A tryptophan on a β-strand sat at the heart of this site, with loops to one side and a helix rich in charged residues to the other. It belonged to our target, an SRPBCC domain-containing protein from Arthrobacter, and facing it was an 84-residue helical minibinder. All the structures and binding outcomes here were computed, not measured.

The target sequence: MADPVSPQGAENELLMVRDFPVPQQDVYEAWSDLAHATDWWGPEGFIVPPERVHIENRVGGTYRACMVNTLTGDELWWGGTLTDLEPPDRLVMTQEWQSPDGTPSSPETRISVDLAPHDGGTRMTFRQGPFTDRRDLDGHQSGWNSSFDRLSRYLVRHRGGR

The starting binder: SRISRRFESMEEALEELERQLEEEAEEIIEEDEDVSLEEARARVEEAFLRLYDEIKAGDPDWKPWDAFALFDVLQRVLRRLAAR

Folding the sequences together gives this model.
């Protein structure tokens, strides 16, 4: 009998659920607004230089960013296309890793972020896939798990009351 | 070399990485009970960089995002060091 798939996601799809004590609009803007995204994107130990971020914030627009590991100096470029923007409920984009010159260096995946009210705050349901390699799925999960911890701290810090 | 062999999986490499970093952290404290947290962190980070390079070099399937799991191990070890 095949191993049962976790109810958190399909076999080839990363699924993560997080709760934030802020309104949906704040979470949506953290994803969609350049001024916010550069403050939390990337796992702990990485920074996203604002001058290396380009976002055409519209359906069909492209985006590209670079994260820099503060310990090794390693640079990781990524980008994609915004395919659905439904504020404050939903954002969908493609994602791929890229060489510094913009050439794709990984298969494309689809990311969806769904936001709903939950216990006076917001529940974010994040999906990314498909992954054809479990190792790649696990690596992306590690990265997003750390990045979402940063997102949580960012949202609390910049909430209207501080 | 602290890591001189190829691993059969990323999971095995991560387990060995964590084991060696914890041993390094314990040795640092045992050698100098008065070591500052900042100095201990720097030494663990230095050990991590060597092991990271060895794991990366020994993995023919290495992808840039594989680094995320290794840095997650580092952060876990550093949090435990800070909580000692």
């Amino acid at each position: 009998m095949a191993d049962p798939v976790s109810p958190q996601g399909a076999e080839n799809e990363l699924l993560m659920v997080r709760d934030f004590p802020v309104p949906q609009q704040d979470v949506y803007e953290a994803w969609s607004d350049l001024a916010h995204a550069t403050d939390w994107w990337g796992p702990e130990g990485f920074i996203v230089p604002p001058e290396r971020v380009h976002i055409e914030n519209r359906v069909g627009g492209t985006y590209r960013a670079c994260m820099v590991n503060t310990l090794t100096g390693d640079e990781l470029w990524w980008g994609g296309t915004l395919t659905d923007l439904e504020p404050p409920d939903r954002l969908v984009m493609t994602q791929e890793w890229q060489s510094p010159d913009g050439t794709p260096s990984s298969p494309e995946t689809r990311i969806s972020v769904d936001l709903a009210p939950h216990d006076g705050g917001t529940r974010m349901t994040f999906r990314q896939g498909p992954f054809t390699d479990r190792r790649d799925l696990d690596g992306h999960q590690s990265g997003w798990n750390s990045s979402f911890d940063r997102l949580s701290r960012y949202l609390v810090r910049h909430r209207g009351g501080r | 070399s602290r890591i001189s062999r190829r691993f059969e999986s990323m999971e095995e490499a991560l387990e060995e990485l964590e084991r060696q970093l914890e041993e390094e952290a314990e040795e640092i404290i045992e050698e100098d009970e008065d070591v500052s947290l900042e100095e201990a962190r720097a030494r663990v980070e230095e050990a991590f960089l060597r092991l990271y390079d060895e794991i990366k070099a020994g993995d023919p399937d290495w992808k840039p995002w594989d680094a995320f799991a290794l840095f997650d191990v580092l952060q876990r070890v550093l949090r435990r060091l800070a909580a000692r």

The binder's third helix lay along the site, with W65 and F68 both against that tryptophan, the target's W97. Its second helix covered the target's L71, and its D59 and D66 formed salt bridges with the target's R135. Each mutant was compared with the parent sequence, meaning the best design so far.

## Mutant 1: L49Y/K63F

Following L49Y/K63F, the complex was predicted to be far less stable. In the binder's second helix, L49 had rested on the target's L71. Tyrosine kept that contact, hydrogen-bonded to the L71 backbone and reached target T72, while binder E45 lost its hold on L71. In the loop, F63 only grazed target D136, much as the lysine had. Even a new salt bridge from binder K56 to target D74 did not rescue the pair, and we could not tell which mutation was responsible.

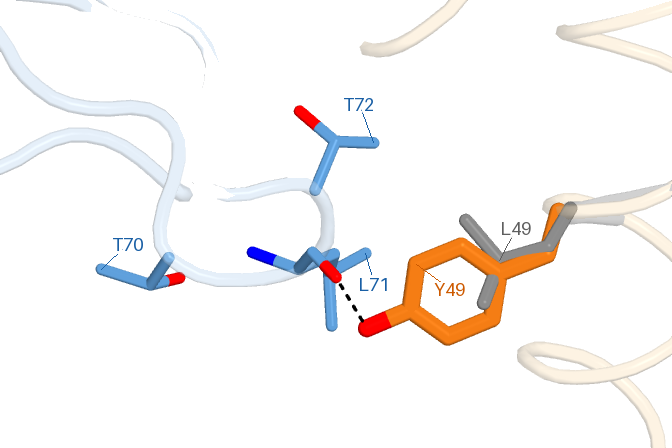
L49Y beside target T70, L71 and T72, with the old side chain in gray, the new one in orange and target residues in blue. The close-ups each come from a single predicted structure, whose polar contacts are dashed; the text counts only contacts that most of the models share.

## Mutant 2: A69I

What A69I did to predicted binding was essentially nothing. The alanine, in the third helix, had just brushed target S142. Isoleucine reached target D138 and G139, and binder F68 gained a backbone hydrogen bond to S142. So there was room for a larger side chain, but no evident reward.

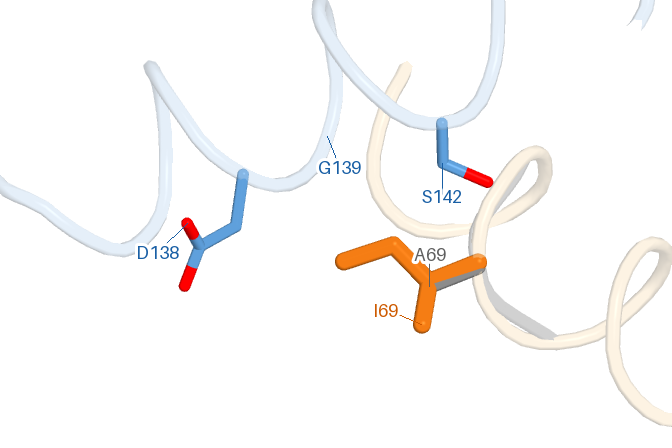
A69I with target D138, G139 and S142.

## Mutant 3: M10L

M10L probably left the binder holding on just as tightly, by the prediction. Both side chains reached from the first helix to the target's R135, suggesting that either could supply a nonpolar surface for the arginine's long stem.

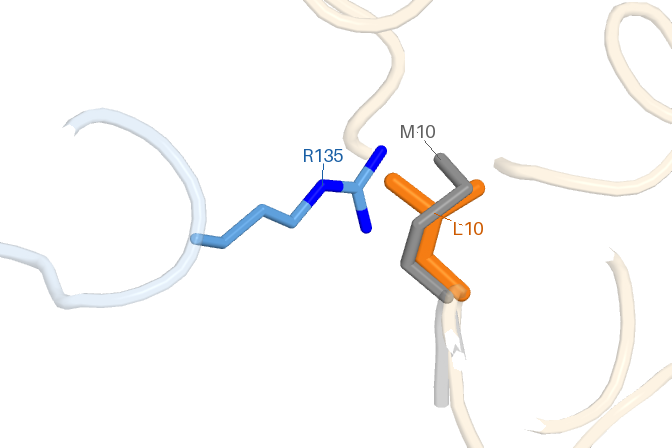
M10L next to target R135.

## Mutant 4: A69L/Q75F

A69L/Q75F yielded a binder predicted to grip more firmly, and it became the parent sequence. L69 lay against target D138 and G139, and the backbone hydrogen bond from binder F68 to target S142 appeared again. Farther along the third helix, F75 kept the glutamine's contact with target E44 and extended it to G45. Glycine leaves the backbone exposed, so both larger side chains may have found a surface to lie on. Since they arrived together, neither could take the credit alone.

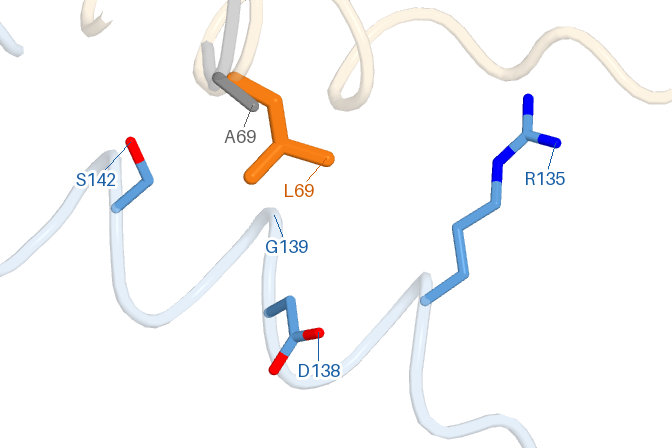
A69L among target R135, D138, G139 and S142.

## Mutant 5: L49Y/F68Y

Now to L49Y/F68Y: it was predicted to bind far worse. Binder F68 had occupied a largely nonpolar pocket formed by the target's P43, F46, M67, L76, W97 and G143. Tyrosine kept those neighbours but brought a hydroxyl, which can be costly to bury. Y49 pressed on target L71, which this parent's leucine had only skimmed, and binder E45 again lost that contact. With L49Y now in two large predicted losses, crowding there was a reasonable suspicion, though neither tyrosine was tested alone.

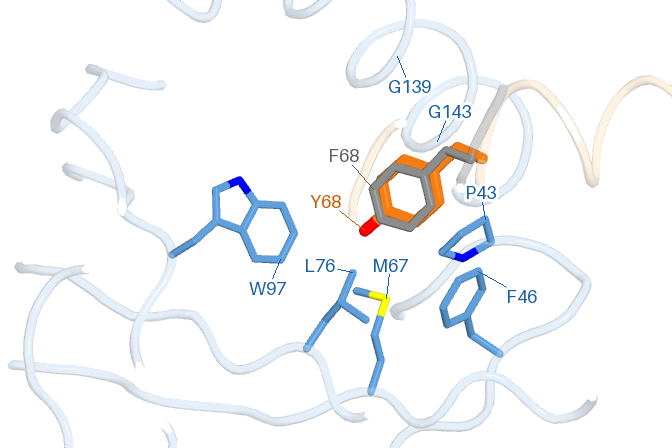
F68Y surrounded by target P43, F46, M67, L76, W97, G139 and G143.

## Mutant 6: E45I/F75R

With E45I/F75R, the modelled complex was about equally stable. In the second helix, isoleucine leaned on target L71 just as glutamate had. R75 gave up the ring's contact with target G45, but stayed against E44 and hydrogen-bonded to its backbone. Perhaps a polar contact made up for lost packing; at any rate, an aromatic ring was dispensable in this combination.

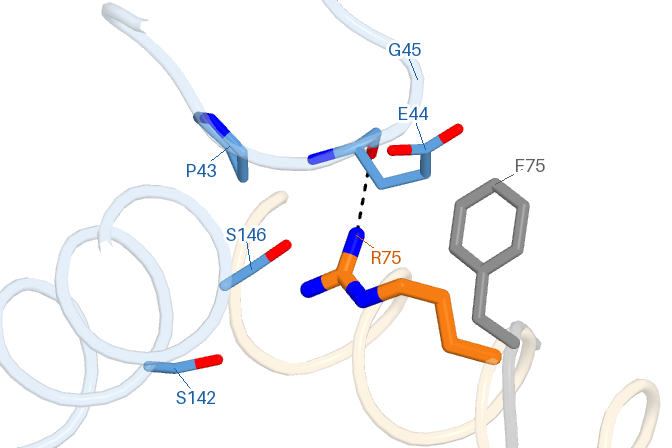
F75R near target P43, E44, G45, S142 and S146.

## Mutant 7: L49V

The effect of L49V on computed binding was negligible. Valine settled on target L71, where leucine had made only glancing contact with L71 and T72. Binder F48 also met L71, and binder F71 reached target G45 and F46. A smaller nonpolar residue apparently fitted well enough, but the added contacts brought no advantage.

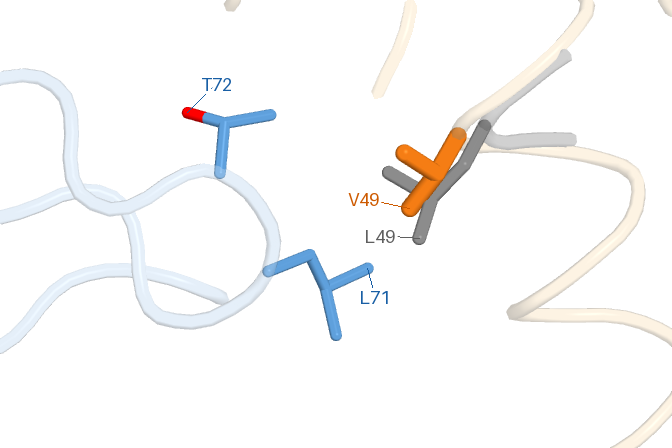
L49V beside target L71 and T72.

## Mutant 8: E45K/L69S

E45K/L69S likely left predicted affinity where it was. K45 drifted off target L71, serine hardly reached the target's D138 and G139, and binder F68 lost its backbone hydrogen bond. Meanwhile, binder F48 and F71 made the same new contacts as in the previous mutant. Those may have compensated, or the lost contacts may have mattered little.

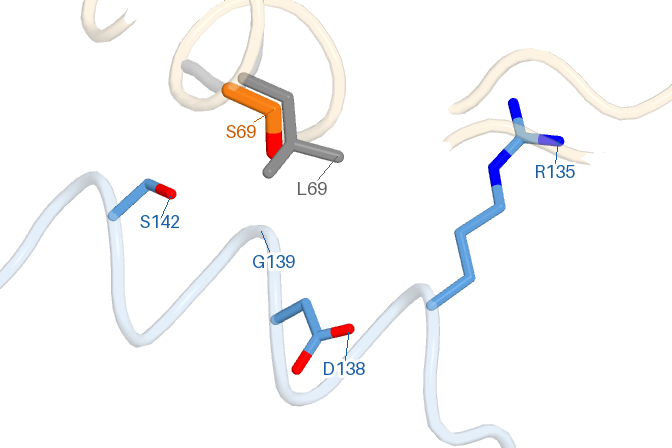
L69S with target R135, D138, G139 and S142.

## Mutant 9: W65E

W65E gave a binder expected to grip less firmly than the parent sequence. In the third helix, the tryptophan had nestled among the target's W97, S106, D136 and H140, donating a hydrogen bond to D136. Glutamate hydrogen-bonded to W97 and touched G139 and H140, but it put a negative charge close to D136. Losing the broad ring and adding repulsion plausibly outweighed a new salt bridge between binder K63 and D136.

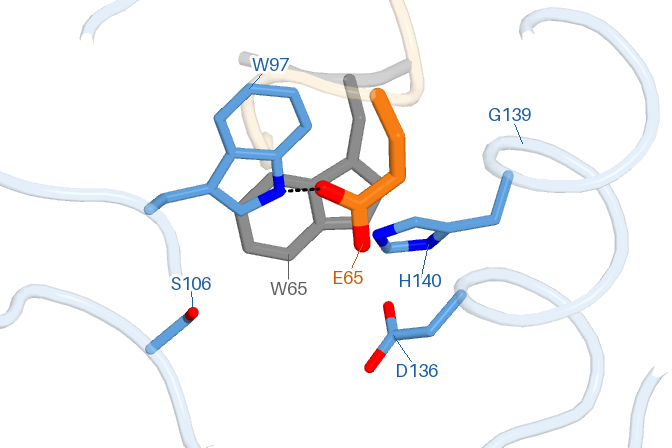
W65E among target W97, S106, D136, G139 and H140.

## Mutant 10: A47L

Here was the story with A47L: predicted binding stayed about the same. Neither residue at this second-helix position made lasting contact with the target, so the extra bulk presumably had nothing there to work on.

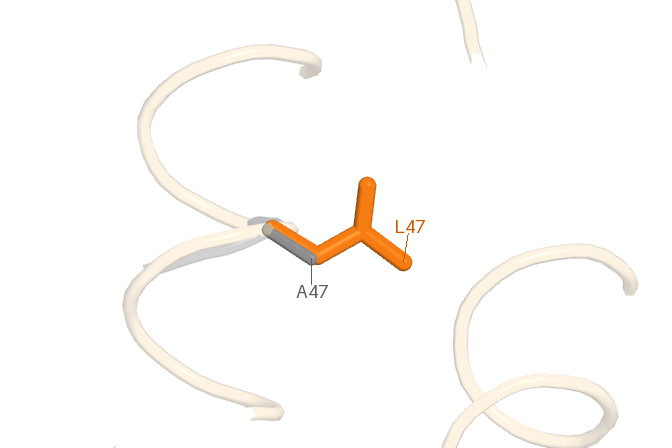
A47L, with no target residue close enough to be drawn.

## Mutant 11: F71M

After F71M, the complex was predicted to be more stable, and this mutation was carried into the parent sequence. The binder's F71, in the third helix, had touched the target's N69 and L71. Methionine kept both and added target G45 and F46, while binder F48 came onto L71. A flexible chain may have followed this uneven surface better than a rigid ring. But phenylalanine had reached those same residues in other mutants without a gain, so contacts alone did not explain the result.

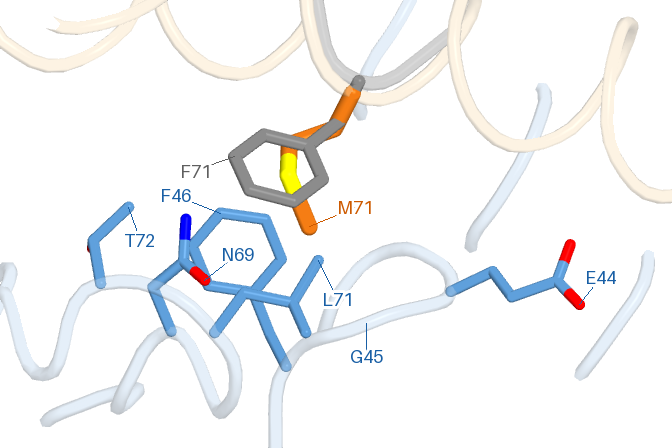
F71M with target E44, G45, F46, N69, L71 and T72.

## Mutant 12: L69F

L69F did next to nothing to predicted binding. The ring still covered target D138 and G139, but lost the leucine's contact with S142, and binder W65 no longer packed against target D136. Position 69 looked accommodating, with little to gain from further bulk.

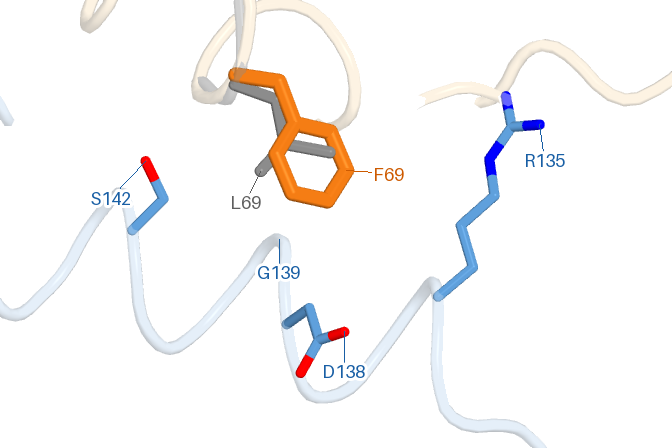
L69F near target R135, D138, G139 and S142.

## Mutant 13: D61R

D61R probably left the modelled binding just as tight. Reversing a charge near the target's R135 might sound risky, but both aspartate and arginine at this loop position barely reached it, which may be why the sign mattered so little.

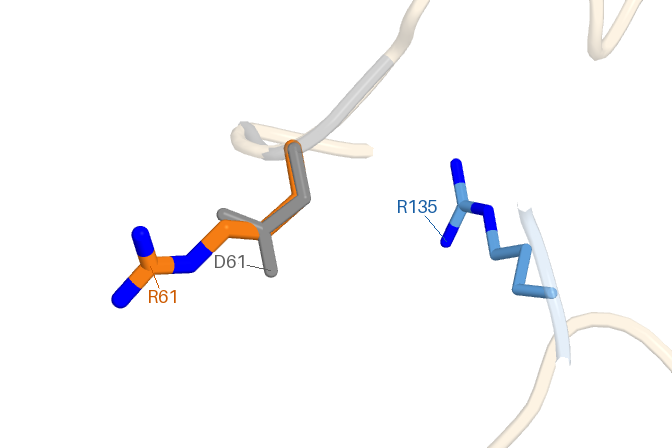
D61R and target R135.

## Mutant 14: L74M

L74M produced a binder with much the same predicted grip. From the third helix, methionine made fuller contact with target L71 than leucine had. Several binder side chains already covered that residue, so another may have had little to add.

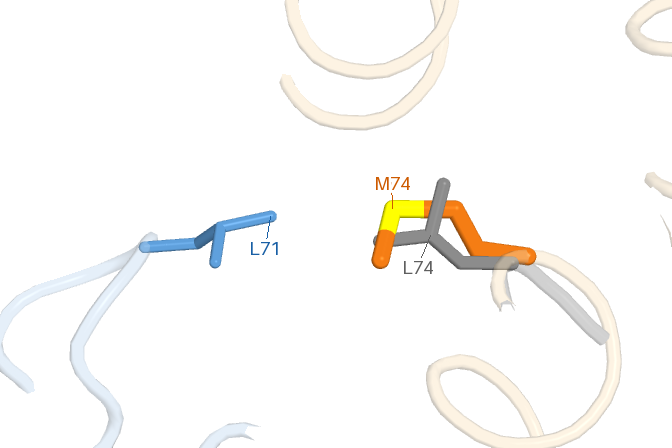
L74M next to target L71.

## Mutant 15: E45A

As for E45A, it was predicted to bind about as well as the parent sequence. Alanine gave up the glutamate's contact with target L71. Together with the isoleucine and lysine mutants, this suggested that binder position 45 contributed little.

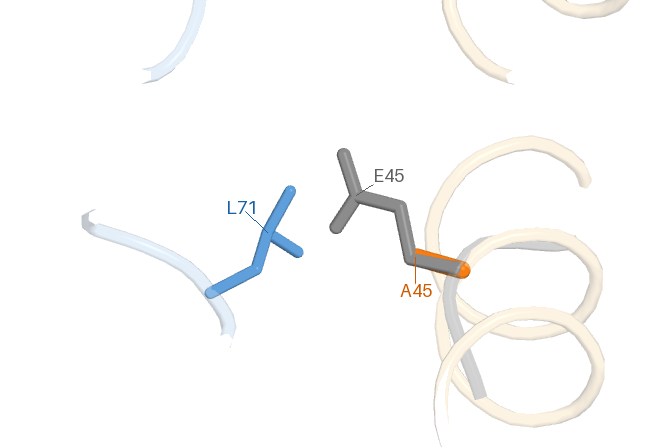
E45A beside target L71.

## What this target wants

The best design overall carried A69L/F71M/Q75F. It was predicted to bind far better than the starting binder, with a confidently modelled interface.

Its sequence: SRISRRFESMEEALEELERQLEEEAEEIIEEDEDVSLEEARARVEEAFLRLYDEIKAGDPDWKPWDAFLLMDVLFRVLRRLAAR

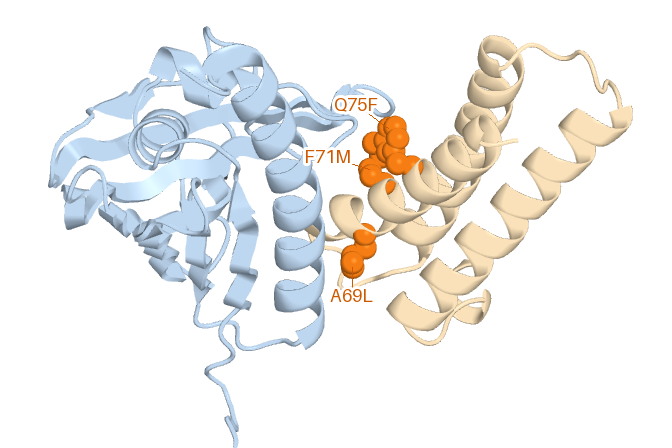
The final complex, with the target in pale blue, the binder in pale orange and side chains that differ from the start as orange spheres.

So what did the predictions favor? They favored a third helix anchored by tryptophan at 65, packing on target W97 and hydrogen-bonding to D136, with phenylalanine retained at 68 in the nonpolar pocket. They preferred methionine to phenylalanine at binder position 71, between the target's F46 and L71. Leucine at 69 and phenylalanine at 75 helped as a pair, lying over the target's G139 and G45, although both positions accepted other residues.

Around that core, leucine or valine suited binder position 49, while positions 10, 45, 47, 61 and 74 were indifferent to the mutations tried. The final model also paired binder D59 and D66 with target R135, K56 with target D74, and R79 with target E44, though those salt bridges were never tested directly.

The predictions argued against trading binder W65 for an acidic residue beside target D136. They also counselled caution with tyrosine at 49 and, less certainly, at 68, since both appeared only in double mutants predicted to bind far worse.